Shaping a nanobody against a bacterial DUF3597 protein

The target is a bacterial protein containing a DUF3597 domain, and the sequence used here may be only part of it. Its site combines a helix bearing hydrophobic and positively charged side chains with a neighbouring loop and the acidic end of the chain.

Target sequence: MGIFSNIMGKIFSRKKPAEAPAAAPAAAAPAAAAPAAAPPPEPVDVEAILEELASQNPQKLNWRTSIVDLMKLVGMESSLAERKELADELGYTGDKSDSATMNIWLHKQVLRKLAENGGKIPAELID

The binder is a 113-residue nanobody, numbered sequentially rather than by an antibody scheme.

Starting design: DVQLVESGGGLVQPGGSLRLSCAASESSLSRLDIAWYRQGPGEQRELVAVIMSGGGTIYADSVKGRFTISRDNAKNMVYLLMSNLRPEDTAVYYCNRLGGGPWGQGTQVTVSS

Co-folded model of the target and the binder:
């Protein structure tokens, strides 16, 4: 089970359930499986989900600009070691000792991957 | 991979300005996220500024308000305008794709009275 799949699962599990039951129940079952290839019946509003999570968090977590805050917001470990492992999963080829570059790349890549897997994300956040 | 070439460095007095240029010889920059880095004497290379393909910019705290990254897609160029330069800005400056690629030779910026 990969770190990105966990992030996606924590976000996508919060979509409104009323729109899901006409499709096969695969969206409910295998969070770890490559169901990233199985499109949902409709896009998941990732921005709305993350804004709701942010509104409920007593910490100000800036998920729009920070991979650390995004991971904290969804209840994931956000340590440097965890981010390096995520970088490996997503195919980062840069210098992992340059954490500033790595974090910026990770944040953008995670959002782009969420959009590729049925997430609705504002274009200005993924470019 | 995309080979990038840096230019525009030089010797400048404190408080002065320089504009660095980043060019690709055979590839379009318009779809790339491009970053400027610098490496001072005996230091590790550090991120200075990023410009995303969609135009968003990010700056290191040490240069916010003094440096401006920009792109001109018609000329296939990315620029770093450095203002109010300080001796600690002395470094070799590099541009590269965000996320990695071959490093160029860089361009030396020296801020000294």
């Amino acid at each position: 089970m990969g770190i990105f799949s966990n992030i996606m699962g924590k976000i996508f599990s919060r979509k409104k359930p009323a729109e899901a039951p006409a499709a096969a129940p695969a969206a409910a079952a295998p969070a770890a499986a490559a169901p990233a290839a199985a499109p949902p019946p409709e896009p998941v509003d990732v921005e709305a989900i993350l804004e709701e999570l942010a509104s409920q968090n007593p910490q100000k977590l800036n998920w729009r600009t920070s991979i650390v805050d995004l991971m904290k917001l969804v209840g994931m470990e956000s340590s440097l070691a965890e981010r390096k492992e995520l970088a490996d999963e997503l195919g980062y080829t840069g210098d992992k000792s340059d954490s500033a570059t790595m974090n910026i790349w990770l944040h953008k890549q995670v959002l782009r991957k969420l959009a590729e897997n049925g997430g609705k994300i504002p274009a200005e956040l993924i470019d | 991979d995309v080979q990038l070439v840096e230019s525009g460095g030089g010797l400048v007095q404190p408080g002065g300005s320089l504009r660095l240029s980043c060019a690709a010889s055979e590839s379009s920059l318009s779809r790339l996220d491009i970053a400027w880095y610098r490496q001072g004497p005996g230091e590790q290379r550090e991120l200075v500024a990023v410009i995303m393909s969609g135009g968003g910019t990010i700056y290191a705290d040490s240069v916010k308000g003094r440096f401006t990254i920009s792109r001109d897609n018609a000329k296939n160029m990315v620029y770093l305008l450095m203002s109010n330069l300080r001796p600690e800005d002395t470094a070799v400056y590099y541009c590269n794709r965000l996320g990695g690629g071959p490093w160029g030779q860089g361009t030396q910026v020296t801020v000294s009275s």

All structures and binding outcomes here are computed predictions, not measurements.

At the start, the binder's D33 in CDR1 forms a salt bridge with target R112. In CDR2, M52 rests against target K108, I58 against I104, and the backbone of G54 hydrogen bonds to D127. In CDR3, L98 lies against target I104 and W105, while G99 hydrogen bonds to the loop at T93 and G94. Framework residues Y37 and L47 meet target T101 and A100, respectively.

The first round tries I58L in CDR2, which is predicted to weaken binding. Both side chains sit against target I104, so the contacts do not explain the difference. Isoleucine stays.

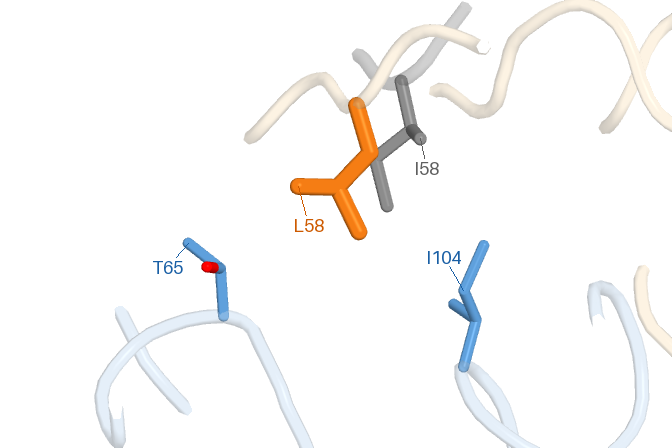
I58L beside target T65 and I104, with the old side chain gray, the new one orange and target residues blue. Dashes in these pictures mark polar contacts in a single prediction; the text goes by what most predictions agree on, which may be fewer bonds.

Next comes L32S in CDR1, and computed binding is essentially unchanged. Neither residue keeps a steady hold on the target, although binder L98 picks up target T101. The substitution is not kept.

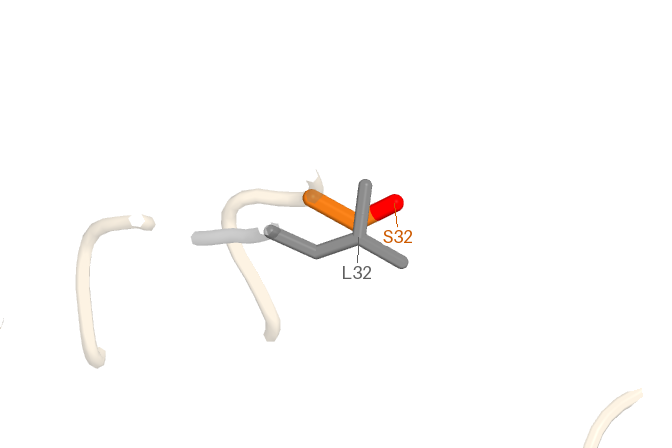
L32S, with no target residue near enough to draw.

Round three combines I58L+L98I+G100S, across CDR2 and CDR3, and ranks far worse. The original residues touch target I104 and W105 and graze G94, but the variant cannot be placed reliably on the target. I58L already ranks worse alone, and the share of the other two is unknown.

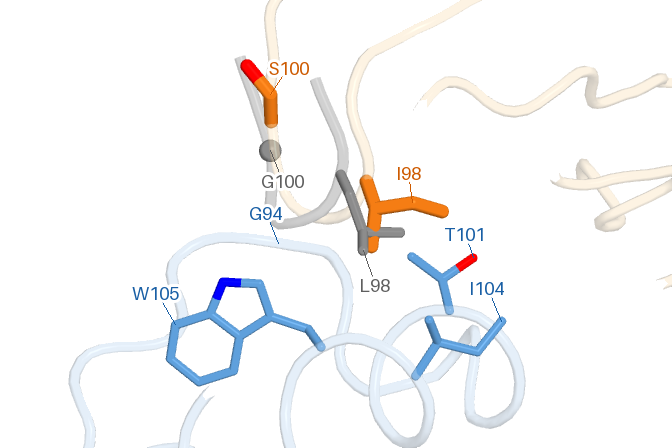
L98I and G100S with target G94, T101, I104 and W105.

G54N, in CDR2, is expected to hurt. Glycine's backbone hydrogen bond to target D127 gives way to one between asparagine and the backbone of target E124. Binder M52 and L98 gain some packing, but the trade appears to be a poor one.

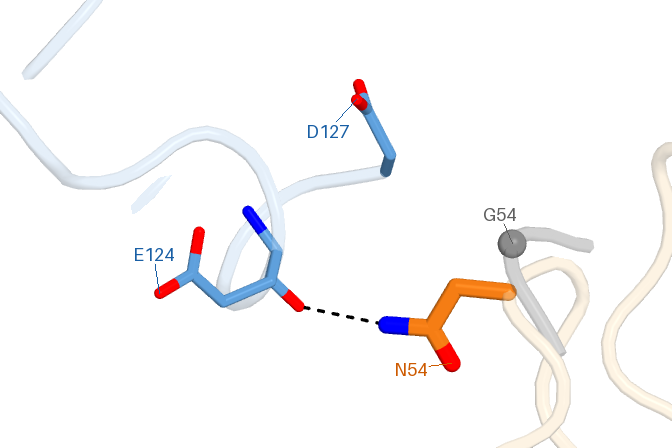
G54N near target E124 and D127.

With M52D, also in CDR2, computed binding goes down. Aspartate keeps methionine's contact with target K108 and adds a salt bridge to it. Burying a charge costs favorable contact with water, and this spot may prefer a nonpolar surface against the lysine's long carbon chain.

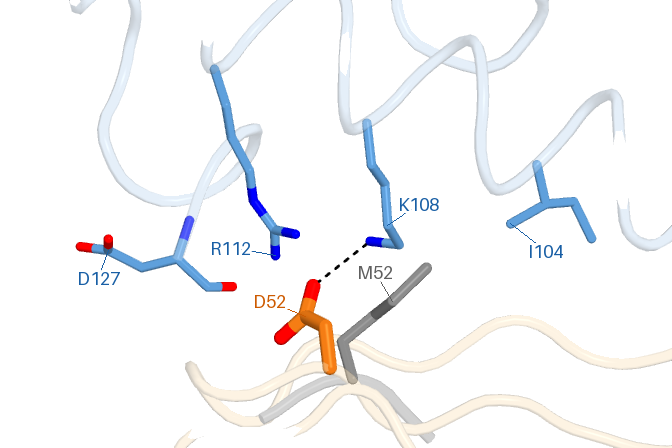
M52D among target I104, K108, R112 and D127.

Round six tries G99S in CDR3, which is predicted to strengthen binding. Glycine already has a backbone-to-backbone hydrogen bond with target G94. Serine keeps it, pairs with the backbone of T93 too, and nestles against W105, while binder L98 gains T101. A small side chain plausibly steadies the loop pairing and fills a little space. This becomes the best design so far.

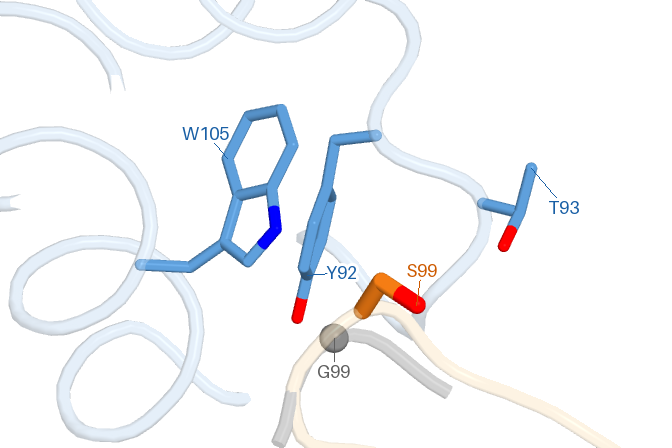
G99S beside target Y92, T93 and W105.

On that background, L98I in CDR3 ranks worse. Isoleucine touches target T101, I104 and W105 just as leucine does, and even adds a backbone hydrogen bond to Y92. Nothing in these contacts accounts for the drop, and leucine stays.

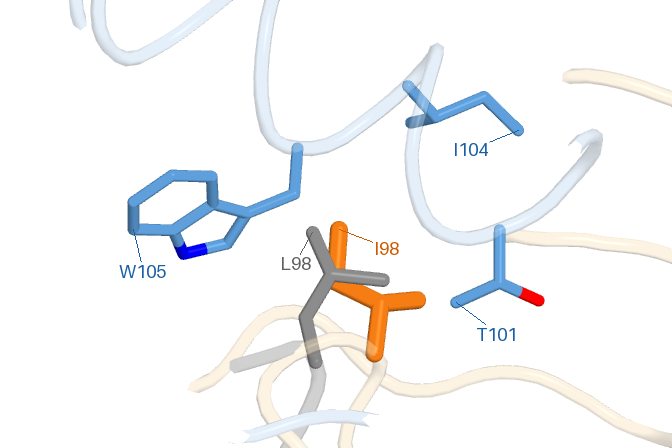
L98I against target T101, I104 and W105.

D33P, in CDR1, is expected to hurt badly. Proline cannot make aspartate's salt bridge to target R112, and no dependable binding arrangement emerges. Losing the charge is a likely cause, though proline may also distort the backbone.

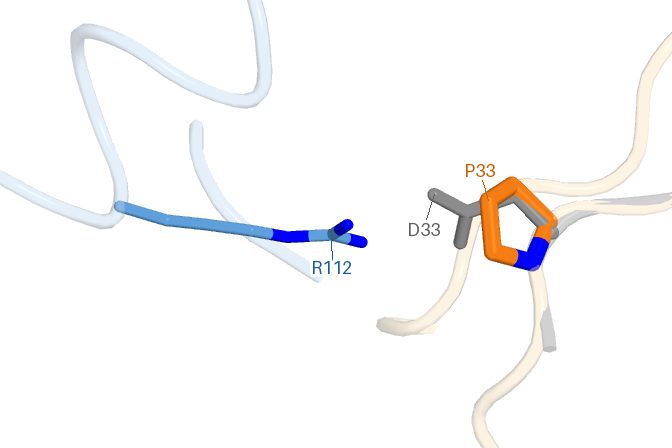
D33P laid onto the earlier design's pose, with target R112.

Round nine makes G56D in CDR2, and computed binding falls sharply. Glycine only brushes target D127, whereas aspartate forms a salt bridge with K108. The new charge also lies near the acidic E124 and D127, so repulsion or lost glycine flexibility may outweigh the pairing. Again, a salt bridge to K108 does not bring a better ranking.

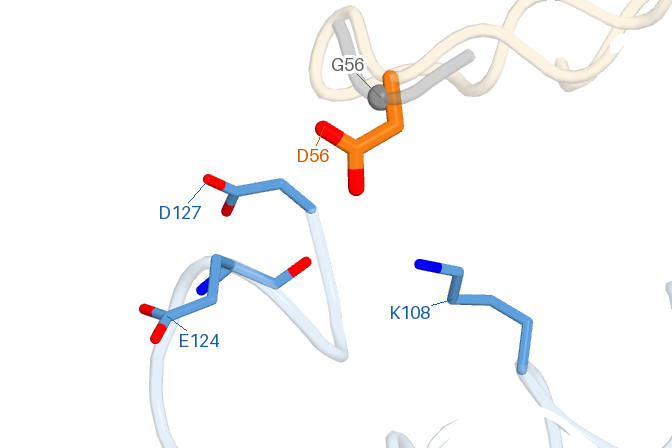
G56D near target K108, E124 and D127.

G54V, in the same loop, ranks far worse. Glycine at this point just grazes target D127, and with valine the complex has no convincing placement. Taken with G54N, this suggests a turn that needs glycine's backbone freedom or has little room.

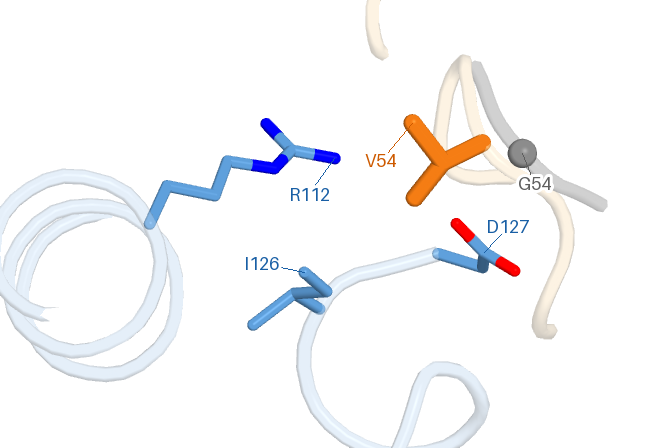
G54V laid onto the earlier design's pose, with target R112, I126 and D127.

Round eleven brings R31K+L32S+M52W, across CDR1 and CDR2, and computed binding goes up. Positions 31 and 32 have no lasting target contact before or after. Methionine 52 now lies against target K108 and D127, and tryptophan covers both and extends to I104. Elsewhere, binder Y37 loses its hydrogen bond to T101 and binder I58 leaves I104. The broad aromatic ring is a plausible source of the gain, but it is not tested alone. All three substitutions carry forward.

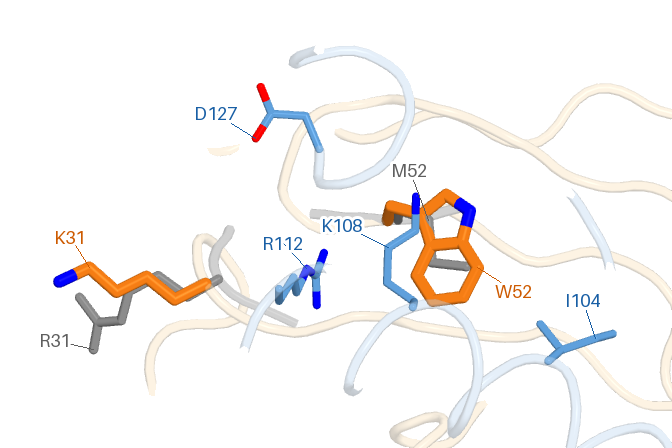
M52W and R31K with target I104, K108, R112 and D127.

The combination S53V+G54S+L98I, in CDR2 and CDR3, is predicted to weaken binding. Serine 53 hydrogen bonds to target R112, which valine, lacking a hydroxyl, hardly reaches. Serine 54 turns a faint contact with D127 into a hydrogen bond and packing, and isoleucine 98 adds I104 to T101 and W105. The lost R112 bond or the lost glycine could outweigh these additions, but this round cannot separate them.

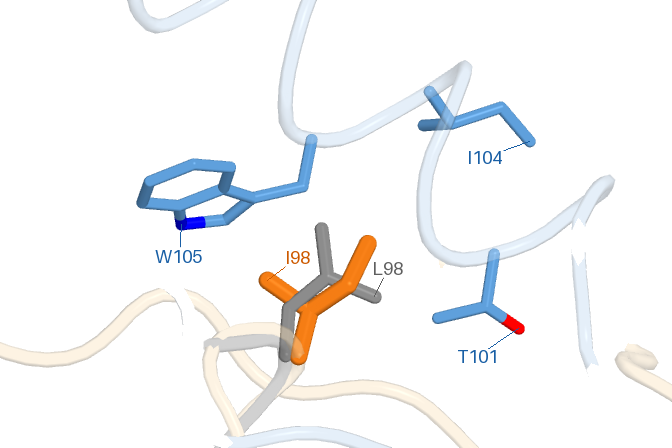
L98I, one of the round's substitutions, with target T101, I104 and W105.

G101N, in the binder's CDR3, ranks worse. Glycine lightly touches target T93, while asparagine finds no steady partner, although binder Y37 regains its hydrogen bond to target T101. The contacts say little here, and the cost may lie in the loop's shape.

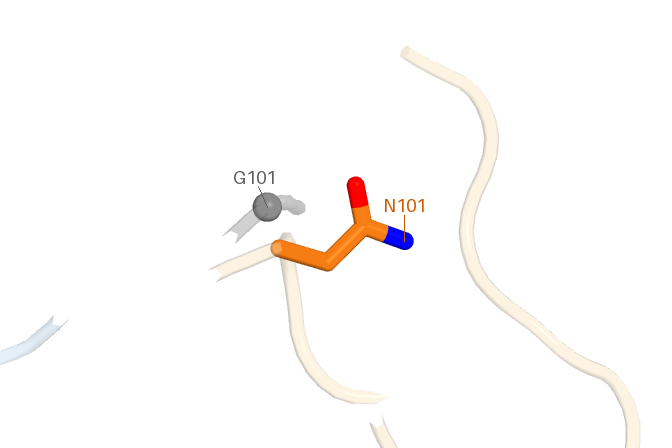
G101N, with no target residue close enough to show.

Round fourteen tries L98I alone on the best design so far, and it is expected to help. Both residues rest on target T101 and W105, and binder Y37 now packs against T101 as well. The same substitution ranks worse in round seven, before R31K+L32S+M52W, so its fit seems to depend on the rest of the binder. The result also points to the CDR2 pair as the trouble in round twelve. I98 is kept.

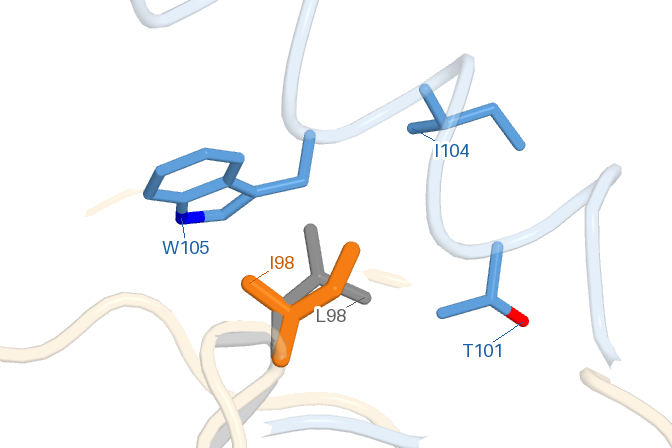
L98I alongside target T101, I104 and W105.

With D33E+I98R+S99T, in CDR1 and CDR3, computed binding drops steeply. The original residues supply the salt bridge to target R112, the packing on T101 and W105, and the pairing with T93 and G94. The variant has no reliable bound position. Arginine on a largely nonpolar patch is one suspect among three simultaneous changes.

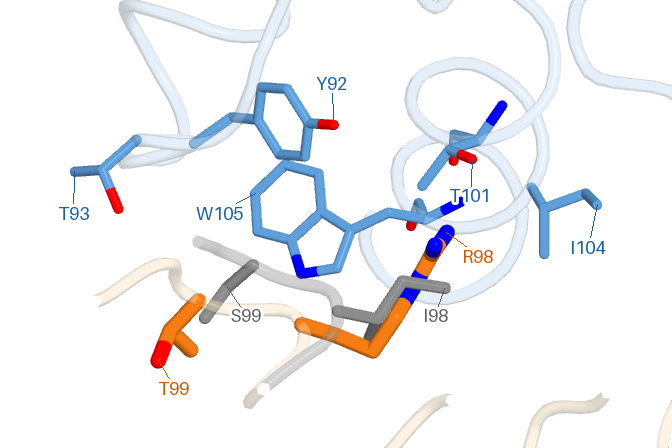
I98R and S99T laid onto the earlier design's pose, with target Y92, T93, T101, I104 and W105.

D33E by itself is predicted to weaken binding, though less severely. Glutamate keeps the salt bridge to target R112, but binder S53 loses its hydrogen bond to that arginine, W52 leaves D127 and S99 leaves W105. Binder Y37 gains a hydrogen bond to T101 and I98 reaches I104, apparently without making up the loss. The longer side chain probably shifts the whole fit, so aspartate stays.

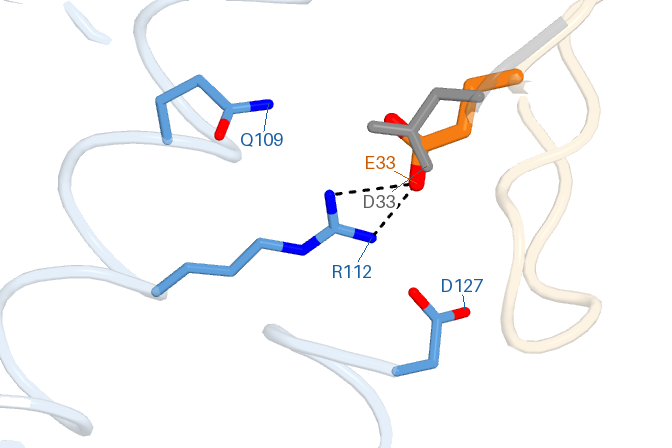
D33E near target Q109, R112 and D127.

Round seventeen tests S53F+G56N+I98R, in CDR2 and CDR3, and ranks far worse. The substitutions remove the hydroxyl that bonds to target R112, the glycine beside D127 and the nonpolar side chain on T101 and W105, and no trustworthy complex is predicted. Both variants containing I98R fare this way, but neither isolates it.

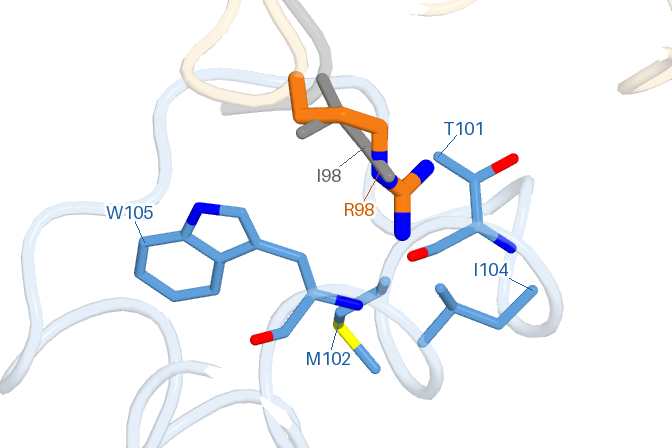
I98R laid onto the earlier design's pose, with target T101, M102, I104 and W105.

The best design overall is the one from round fourteen, carrying R31K+L32S+M52W+L98I+G99S. It ranks far better than the start, and its interface is predicted with confidence.

Final design: DVQLVESGGGLVQPGGSLRLSCAASESSLSKSDIAWYRQGPGEQRELVAVIWSGGGTIYADSVKGRFTISRDNAKNMVYLLMSNLRPEDTAVYYCNRISGGPWGQGTQVTVSS

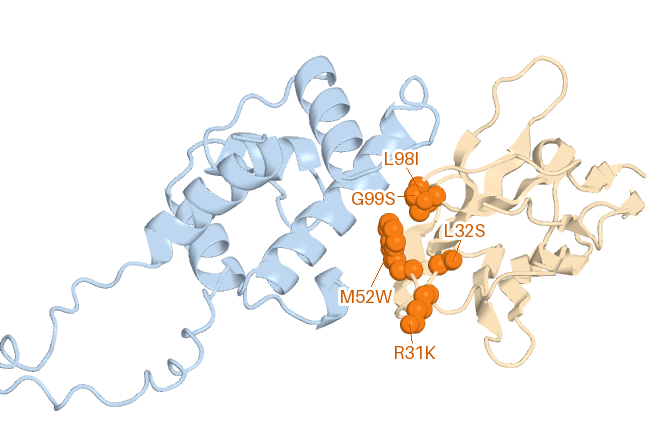
The final complex, with the target pale blue, the binder pale orange and side chains that differ from the start as orange spheres.

Against this target, the predictions favor a short acidic side chain at binder position 33 and a small hydroxyl at 53, both engaging target R112. They favor a broad, largely nonpolar side chain at 52, with tryptophan spanning target I104, K108 and D127. Position 98 suits a branched hydrophobic residue on target T101 and W105, with the choice of leucine or isoleucine depending on context, and framework Y37 also rests on T101. Serine at 99 suits the backbone pairing with target T93 and G94 while touching W105.

The predictions argue against aspartate at 52 or 56, proline or glutamate at 33, leucine at 58, and replacing the binder's glycines at 54, 56 and 101. More tentatively, they disfavor arginine at 98 and hydrophobic residues at 53. An added salt bridge or hydrogen bond is no guarantee of better computed binding here, where the favored design keeps its hold on R112, covers the helix with nonpolar surface and pairs its backbone with the neighbouring loop.